Client: The target is a bacterial RelE/ParE family toxin from a type II toxin-antitoxin system. Where does my minibinder sit on it?

Target: MLIADCVTIACPYPHTTTMSINHFACADTQALFYGRRVARFANIERVALRKLQQLHSAANLNFLRTPPGNRLEALKGDRQGQHSIRINDQWRICFVWHNGTASQVEIVDYHD

Starting binder: SKELAKIYEEYLEVAIAMGNLNLAYKLADQHKMFLKKNPGASEKDTVEFLRLQLELKREILKEYQEYLKKNKGKNQ

Computed backbone of the complex, before any changes:
């Protein structure tokens, strides 16, 4: 099966919500998501990838409330308009959610 | 190739189990973007990337199914 064949048959539907992540605010986060090793994320790599995949797969924001350990949160202050989900006590994924898509996606050092 | 076709077949099974057939199209988009961002990637590299996406999705499905199991007796 060729890549072009997969893309050609990908989605015939007009419901544009099939793409969840459409933009990364952080080059390192984008590199990680697309298969590269990123030294500063090495210790969280698998968990971060799983959470990014959850974000990419989400049809709506409520899907991200499960599991509750995601601690989905609407952010305030300098990040007003963004949400986050938790990777661990140090790291979160921050993003803007609009019309079924996630943008400005980045893994952020969020020391508690 | 046969390996790529197998990955997409397995991913479709996961998509059906999750009740979202559009997940296969999302894999195709990730596949396209992987090649765009990694123009020197071999077929082996591409297969490894796509198998990782499949494995991550299976982990997510397991976690979701376990969550549903725990909440069946609580009347969600």
């Amino acid at each position: 099966m060729l890549i072009a064949d997969c893309v050609t048959i990908a989605c015939p539907y007009p419901h544009t919500t099939t793409m969840s992540i459409n933009h990364f605010a952080c080059a390192d986060t984008q590199a990680l998501f697309y298969g590269r090793r990123v030294a500063r994320f090495a210790n969280i790599e698998r968990v971060a990838l799983r959470k990014l995949q959850q974000l990419h797969s989400a049809a709506n924001l409520n899907f991200l409330r499960t599991p509750p350990g995601n601690r989905l949160e609407a952010l305030k202050g300098d990040r007003q308009g963004q949400h986050s989900i938790r990777i661990n006590d140090q790291w979160r994924i921050c993003f803007v959610w609009h019309n079924g898509t996630a943008s400005q996606v980045e893994i952020v050092d969020y020391h508690d | 190739s046969k390996e790529l076709a197998k990955i997409y077949e397995e991913y479709l099974e996961v998509a059906i189990a999750m009740g979202n057939l559009n997940l296969a199209y999302k894999l195709a988009d990730q596949h396209k973007m992987f090649l765009k961002k990694n123009p020197g990637a071999s077929e082996k590299d591409t297969v490894e990337f796509l198998r990782l996406q499949l494995e991550l999705k299976r982990e997510i499905l397991k976690e979701y199914q376990e969550y549903l199991k725990k909440n069946k007796g609580k009347n969600q």

Consultant: On a mostly helical surface that includes the target's Tyr34, Arg46, Arg50 and Gln53. All structures and outcomes here come from computation, with nothing measured.

Client: What about swapping the binder's asparagine 22 to serine and phenylalanine 34 to methionine? They graze target Thr18 and Tyr34, respectively.

Consultant: The rank hardly moves, so the start remains the incumbent, our best so far. Ser22 has no lasting contact, and Met34 still only grazes target Tyr34.

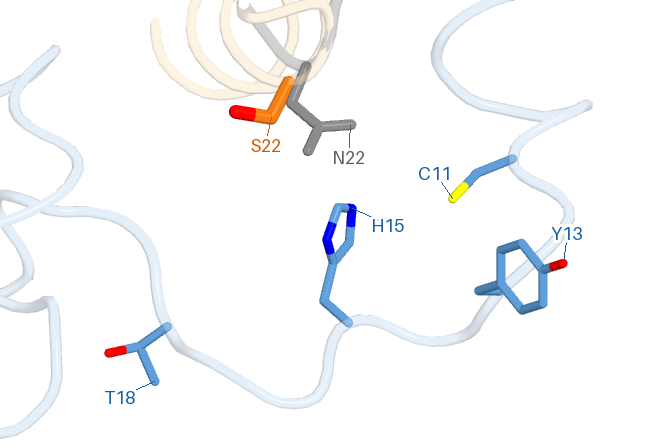
Asparagine 22 to serine near target Thr18, with the old side chain gray, the new orange and target residues blue. Throughout, dashed lines are the polar contacts of just the one model drawn; a bond that most other predictions lack is treated as absent in the text.

Client: And leucine 4 to isoleucine with lysine 37 to phenylalanine? Leu4 has no stable contact; Lys37 lies against target Tyr34, its backbone hydrogen-bonded to Arg36.

Consultant: This variant ranks higher and becomes the incumbent. Phe37 keeps both contacts and adds target Gln30, while Ile4 stays uninvolved. Broader nonpolar packing is the likely reason, though the swaps aren't separated.

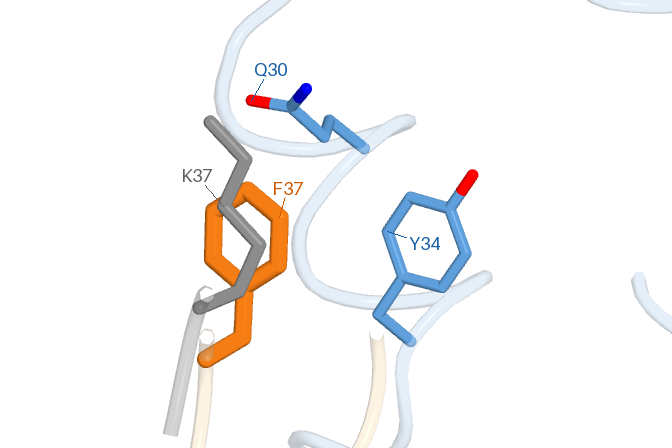
Lysine 37 to phenylalanine, with target Gln30 and Tyr34.

Client: Tyrosine 25 to phenylalanine with phenylalanine 34 to isoleucine? Tyr25 has no regular partner here; Phe34 brushes target Tyr34 and Gly35.

Consultant: The modelled interface deteriorates. Ile34 meets target Tyr34 and Phe25 meets target Val7, but the binder shifts, and its Tyr11 loses a hydrogen bond to target Gln53. That disturbance may outweigh the added packing.

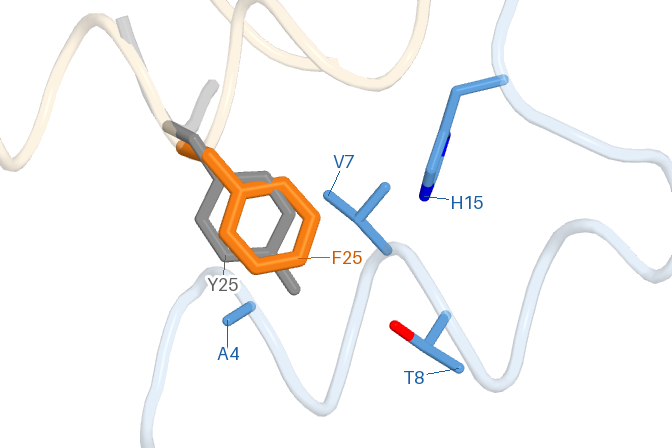
Tyrosine 25 to phenylalanine near target Val7, with the old binder overlaid on the new pose.

Client: Phenylalanine 37 to tyrosine with leucine 52 to phenylalanine? Phe37 contacts target Gln30, Tyr34 and Arg36; Leu52 just reaches target Arg46 and Leu49.

Consultant: Predicted affinity is lower. Tyr37 hydrogen-bonds to target Gln30, and Phe52 presses against target Arg46 and Leu49, while binder Leu56 loses Arg46. Crowding is plausible, but either swap could be responsible.

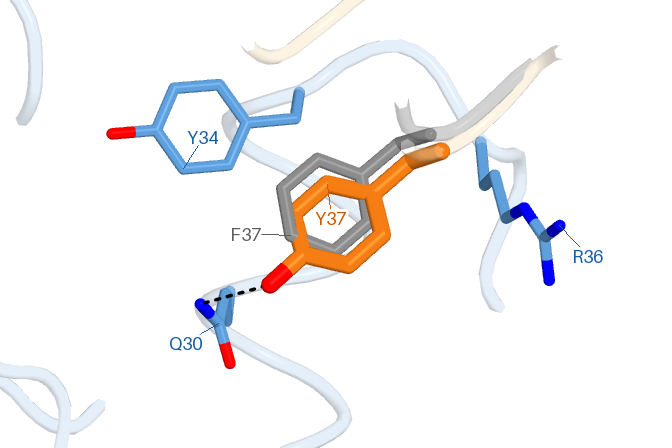
Phenylalanine 37 to tyrosine, with target Gln30, Tyr34 and Arg36.

Client: What of tyrosine 25 to phenylalanine alone, where there is no firm contact to lose?

Consultant: It ranks about level, despite reaching target Tyr13. The hydroxyl seems dispensable, which casts suspicion on Ile34 in the earlier pair. Isoleucine branches near the backbone and may fit that helix less comfortably than phenylalanine or methionine.

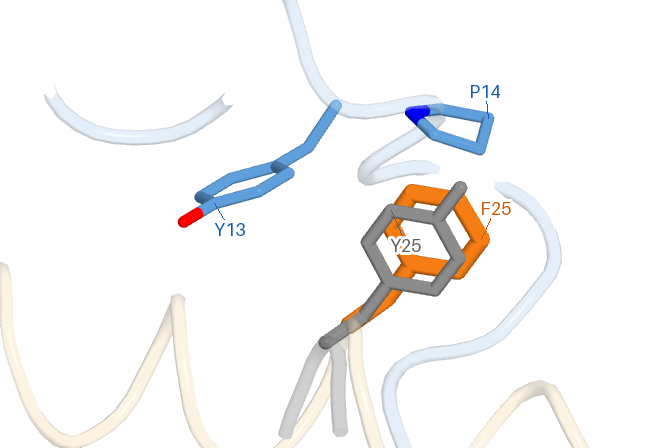
Tyrosine 25 to phenylalanine, with target Tyr13 and Pro14.

Client: And that same swap plus glutamate 59 to arginine? Glu59 forms salt bridges with target Arg46 and Arg50.

Consultant: This ranks far lower. Both bridges vanish, and Arg59 puts a positive charge beside target Arg50. Since Phe25 alone is neutral, the charge reversal is the likely cause.

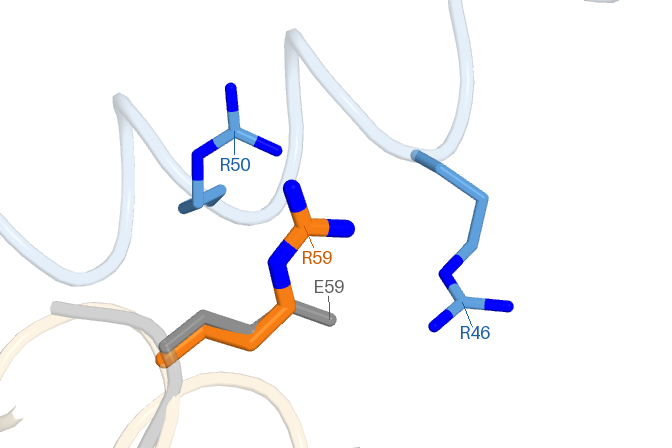
Glutamate 59 to arginine, with target Arg46 and Arg50.

Client: Leucine 23 to glutamine? The leucine rests on target Ser57.

Consultant: Predicted affinity is essentially unchanged. Gln23 keeps that contact and hydrogen-bonds to the serine's backbone, but binder Glu59 loses its bridge to target Arg50, perhaps cancelling any gain.

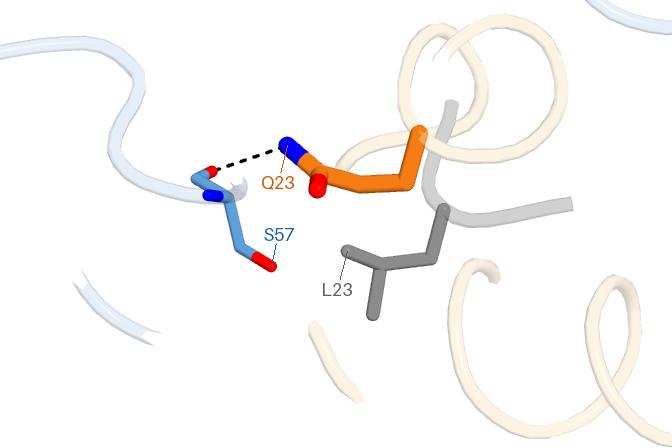
Leucine 23 to glutamine, with target Ser57.

Client: Phenylalanine 49 to leucine with glutamate 55 to aspartate? Phe49 covers target Tyr34 and Gly35; Glu55 forms a salt bridge with target Arg46.

Consultant: The modelled interface deteriorates sharply, and the binder moves. Leu49 only skims target Gly35, and Asp55 loses the bridge. Both replacements preserve the general chemistry but probably lack reach; their separate costs are unknown.

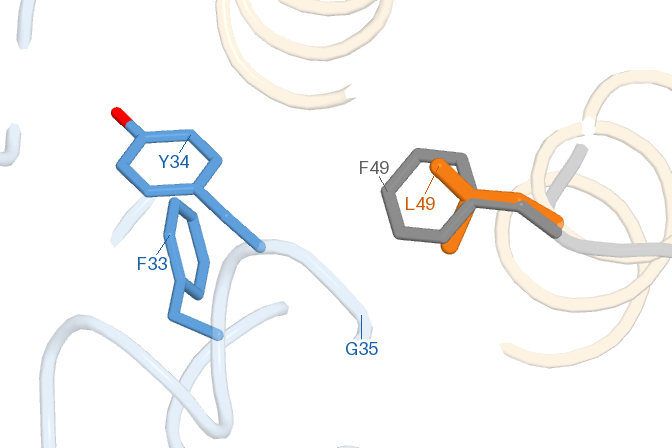
Phenylalanine 49 to leucine, with target Phe33, Tyr34 and Gly35.

Client: Asparagine 22 to aspartate with aspartate 29 to glutamate? Asn22 now has no persistent contact, and Asp29 touches target Met19.

Consultant: The ranking holds steady. Glu29 keeps that contact, and Asp22 merely brushes target Thr16 and Thr18. Neither acid finds a charged partner, which may be why so little changes.

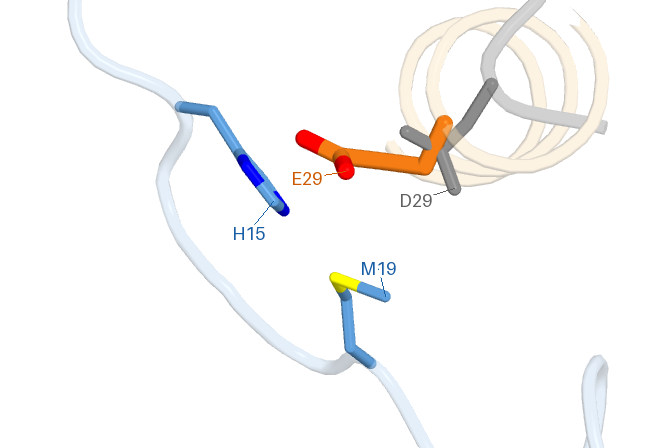
Aspartate 29 to glutamate, with target His15 and Met19.

Client: Glutamate 55 to phenylalanine with isoleucine 60 to threonine? Glu55 pairs with target Arg46; Ile60 nestles against target Arg50, Gln53 and Gln54.

Consultant: Predicted affinity is much lower. Both new side chains make only glancing contact, the binder repositions, and target Arg46 loses its bridges to binder positions 55 and 59. Lost charge pairing and lost packing could each contribute.

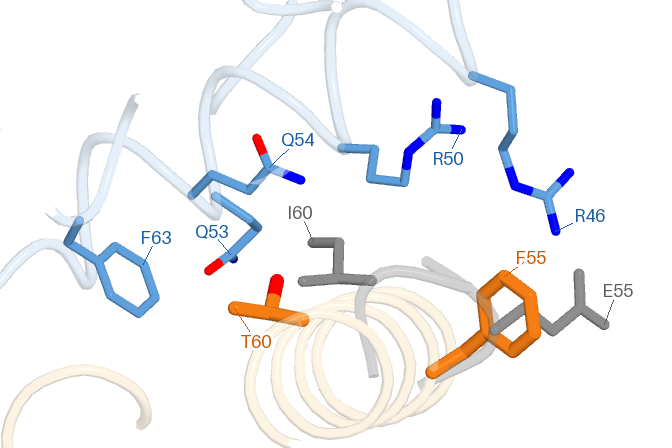
Isoleucine 60 to threonine and glutamate 55 to phenylalanine, with target Arg46, Arg50 and Gln54.

Client: Alanine 24 to isoleucine with lysine 74 to isoleucine? Neither consistently touches the target.

Consultant: The modelled interface improves, so both join Ile4 and Phe37 in the incumbent. Ile24 reaches target Val7, binder Tyr25 settles against target Cys11, and Ile74 remains uninvolved. Added hydrophobic contact may explain it, although neither swap appears alone.

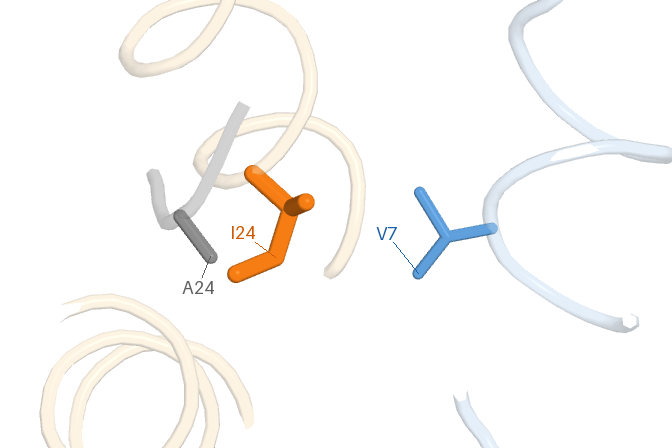
Alanine 24 to isoleucine, with target Val7.

Client: Glutamine 30 to leucine with leucine 56 to tyrosine? Binder Gln30 touches target Phe33 and His56 and hydrogen-bonds to target Gln53; Leu56 lies along target Arg46, Leu49 and Arg50.

Consultant: That variant ranks much lower. Leu30 touches target Phe33 and Tyr34 but cannot supply the hydrogen bond. Tyr56 adds target Gln53, while binder Ile60 loses target Arg50. The missing bond, the extra bulk or both may be responsible.

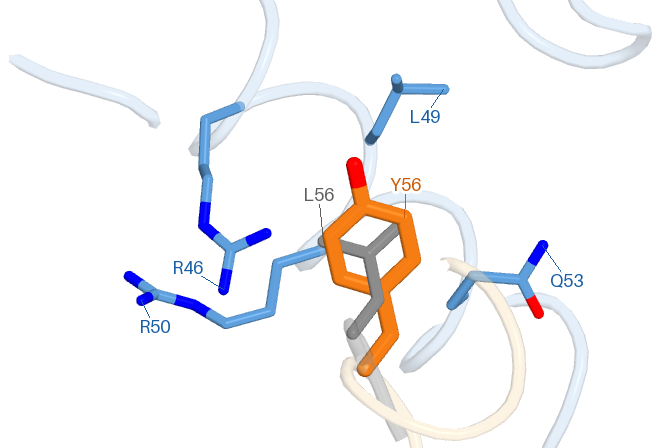
Leucine 56 to tyrosine, with target Arg46, Leu49, Arg50 and Gln53.

Client: The binder's glutamine 53 to leucine? It lightly touches the target's own Gln53.

Consultant: There is no appreciable change in rank. Leu53 sits more closely against that glutamine, but binder Asn38 loses a hydrogen bond to target Arg36. Gains and losses may balance.

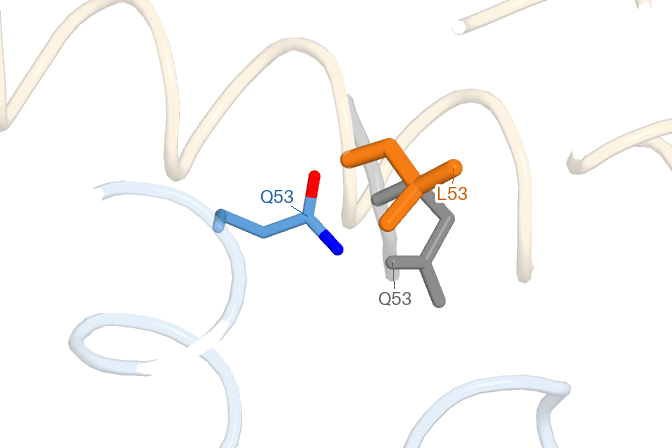
Glutamine 53 to leucine, with target Gln53.

Client: Asparagine 22 to aspartate by itself? In this incumbent it grazes target Thr18.

Consultant: Predicted affinity stays about the same. Asp22 grazes target Thr17 instead. The position seems too peripheral to distinguish asparagine, aspartate and serine.

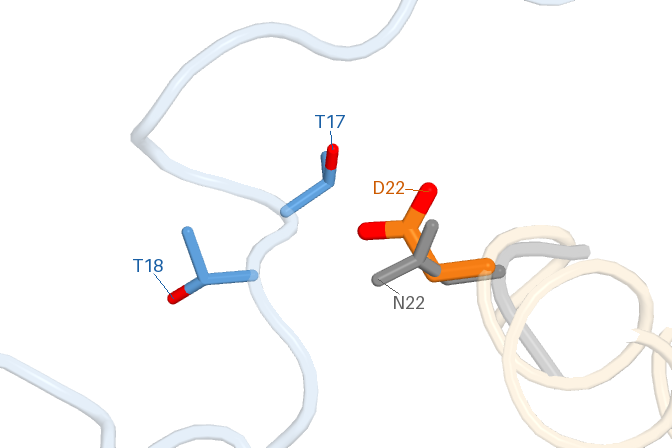
Asparagine 22 to aspartate, with target Thr17 and Thr18.

Client: Lysine 57 to serine? The lysine leans on target Gln53 and hydrogen-bonds to target Ser57.

Consultant: Predicted affinity is higher, and the incumbent takes this swap. The new serine hydrogen-bonds to target Gln53, while binder Ile60 and Tyr64 gain contact with target Phe63. A short polar side chain may let the helix settle more snugly.

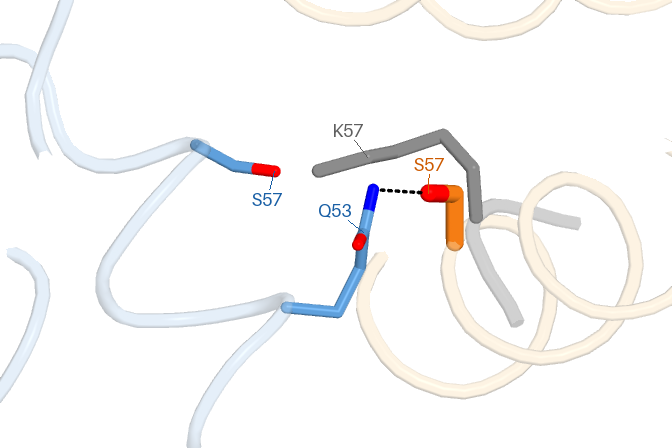
Lysine 57 to serine, with target Gln53 and Ser57.

Client: Tyrosine 25 to methionine? The tyrosine again lacks a stable partner.

Consultant: It roughly ties with the incumbent. Met25 reaches target Cys11, but contacts from this position come and go, suggesting they contribute little.

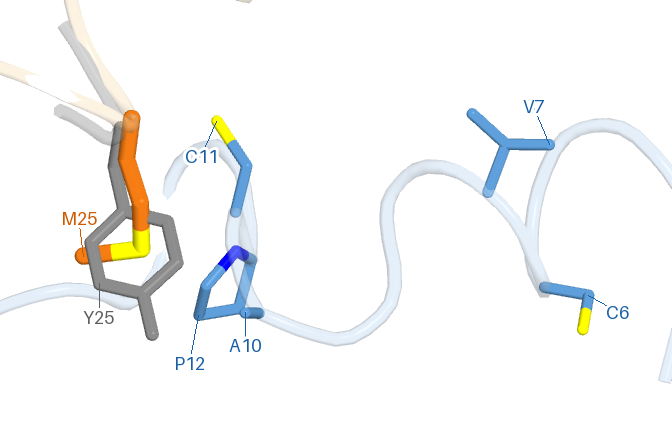
Tyrosine 25 to methionine, with target Val7 and Cys11.

Client: Alanine 28 to proline? The alanine makes no sustained target contact.

Consultant: The variant ranks lower. Pro28 scarcely reaches target Thr8, and hydrogen bonds disappear between binder Tyr11 and target Gln53, and between the binder's Lys26 backbone and target His56. Proline, lacking a backbone amide hydrogen, probably distorts the helix.

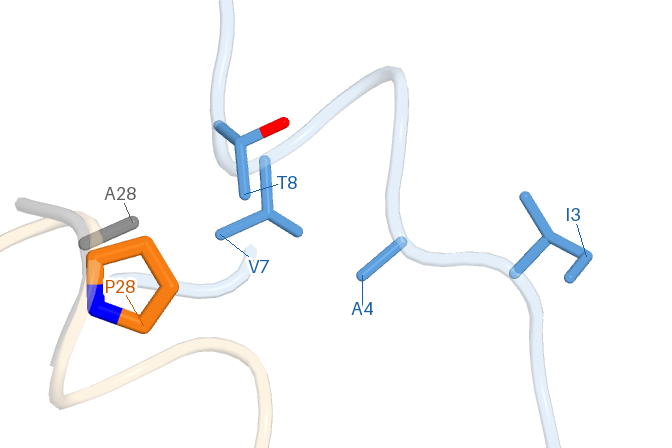
Alanine 28 to proline, with target Val7 and Thr8.

Client: Phenylalanine 37 to methionine? The ring lies against target Gln30 and Tyr34, and the backbone bonds to target Arg36.

Consultant: The modelled interface is comparable, so the incumbent stays. Met37 preserves all those contacts, suggesting that a sizeable nonpolar side chain suffices, aromatic or not.

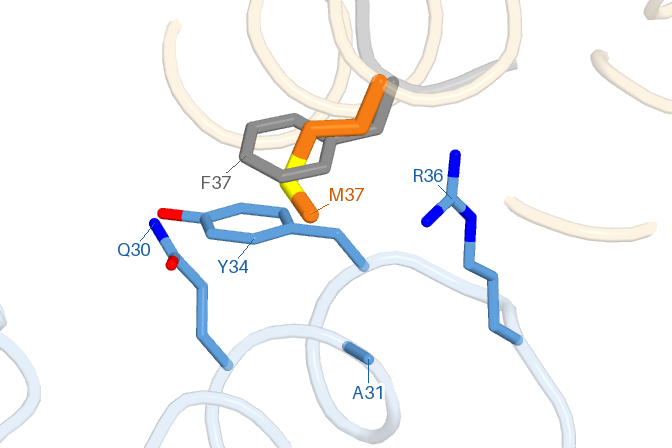
Phenylalanine 37 to methionine, with target Gln30, Tyr34 and Arg36.

Client: Which design comes out best overall?

Consultant: The one carrying Ile4, Ile24, Phe37, Ser57 and Ile74. It ranks far higher than the start, and its interface is confidently predicted.

Final binder: SKEIAKIYEEYLEVAIAMGNLNLIYKLADQHKMFLKFNPGASEKDTVEFLRLQLELSREILKEYQEYLKKNKGINQ

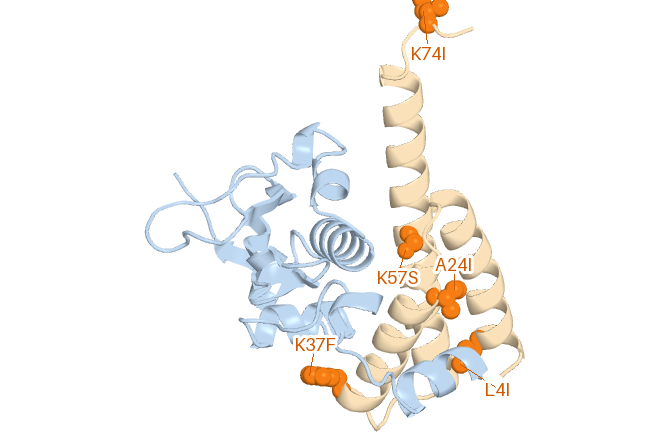
The final complex, with the target pale blue, the binder pale orange and side chains that differ from the start as orange spheres.

Client: So what does this target want from a binder?

Consultant: The predictions favor large nonpolar side chains at binder positions 37 and 49, around target Tyr34, and aliphatic Leu56 and Ile60 along the target helix bearing Arg46 and Arg50. Those arginines suit an acid, most clearly binder Glu59. Glu55 may be worth retaining, though its bridge is absent from the final model.

They also favor hydrogen bonds to target Gln53 from binder Tyr11, Gln30 and Ser57, and possibly a hydrophobic residue at binder position 24, which ends up against target Ile3. Ser57 is the only gain shown in isolation; most other preferences rest on paired swaps.

Binder positions 22, 23, 25, 29 and 53 appear tolerant. The models disfavor positive charge facing the arginines, proline within the contacting helix, and probably shorter side chains at 49, 55 and 60 or bulky rings at 52 and 56.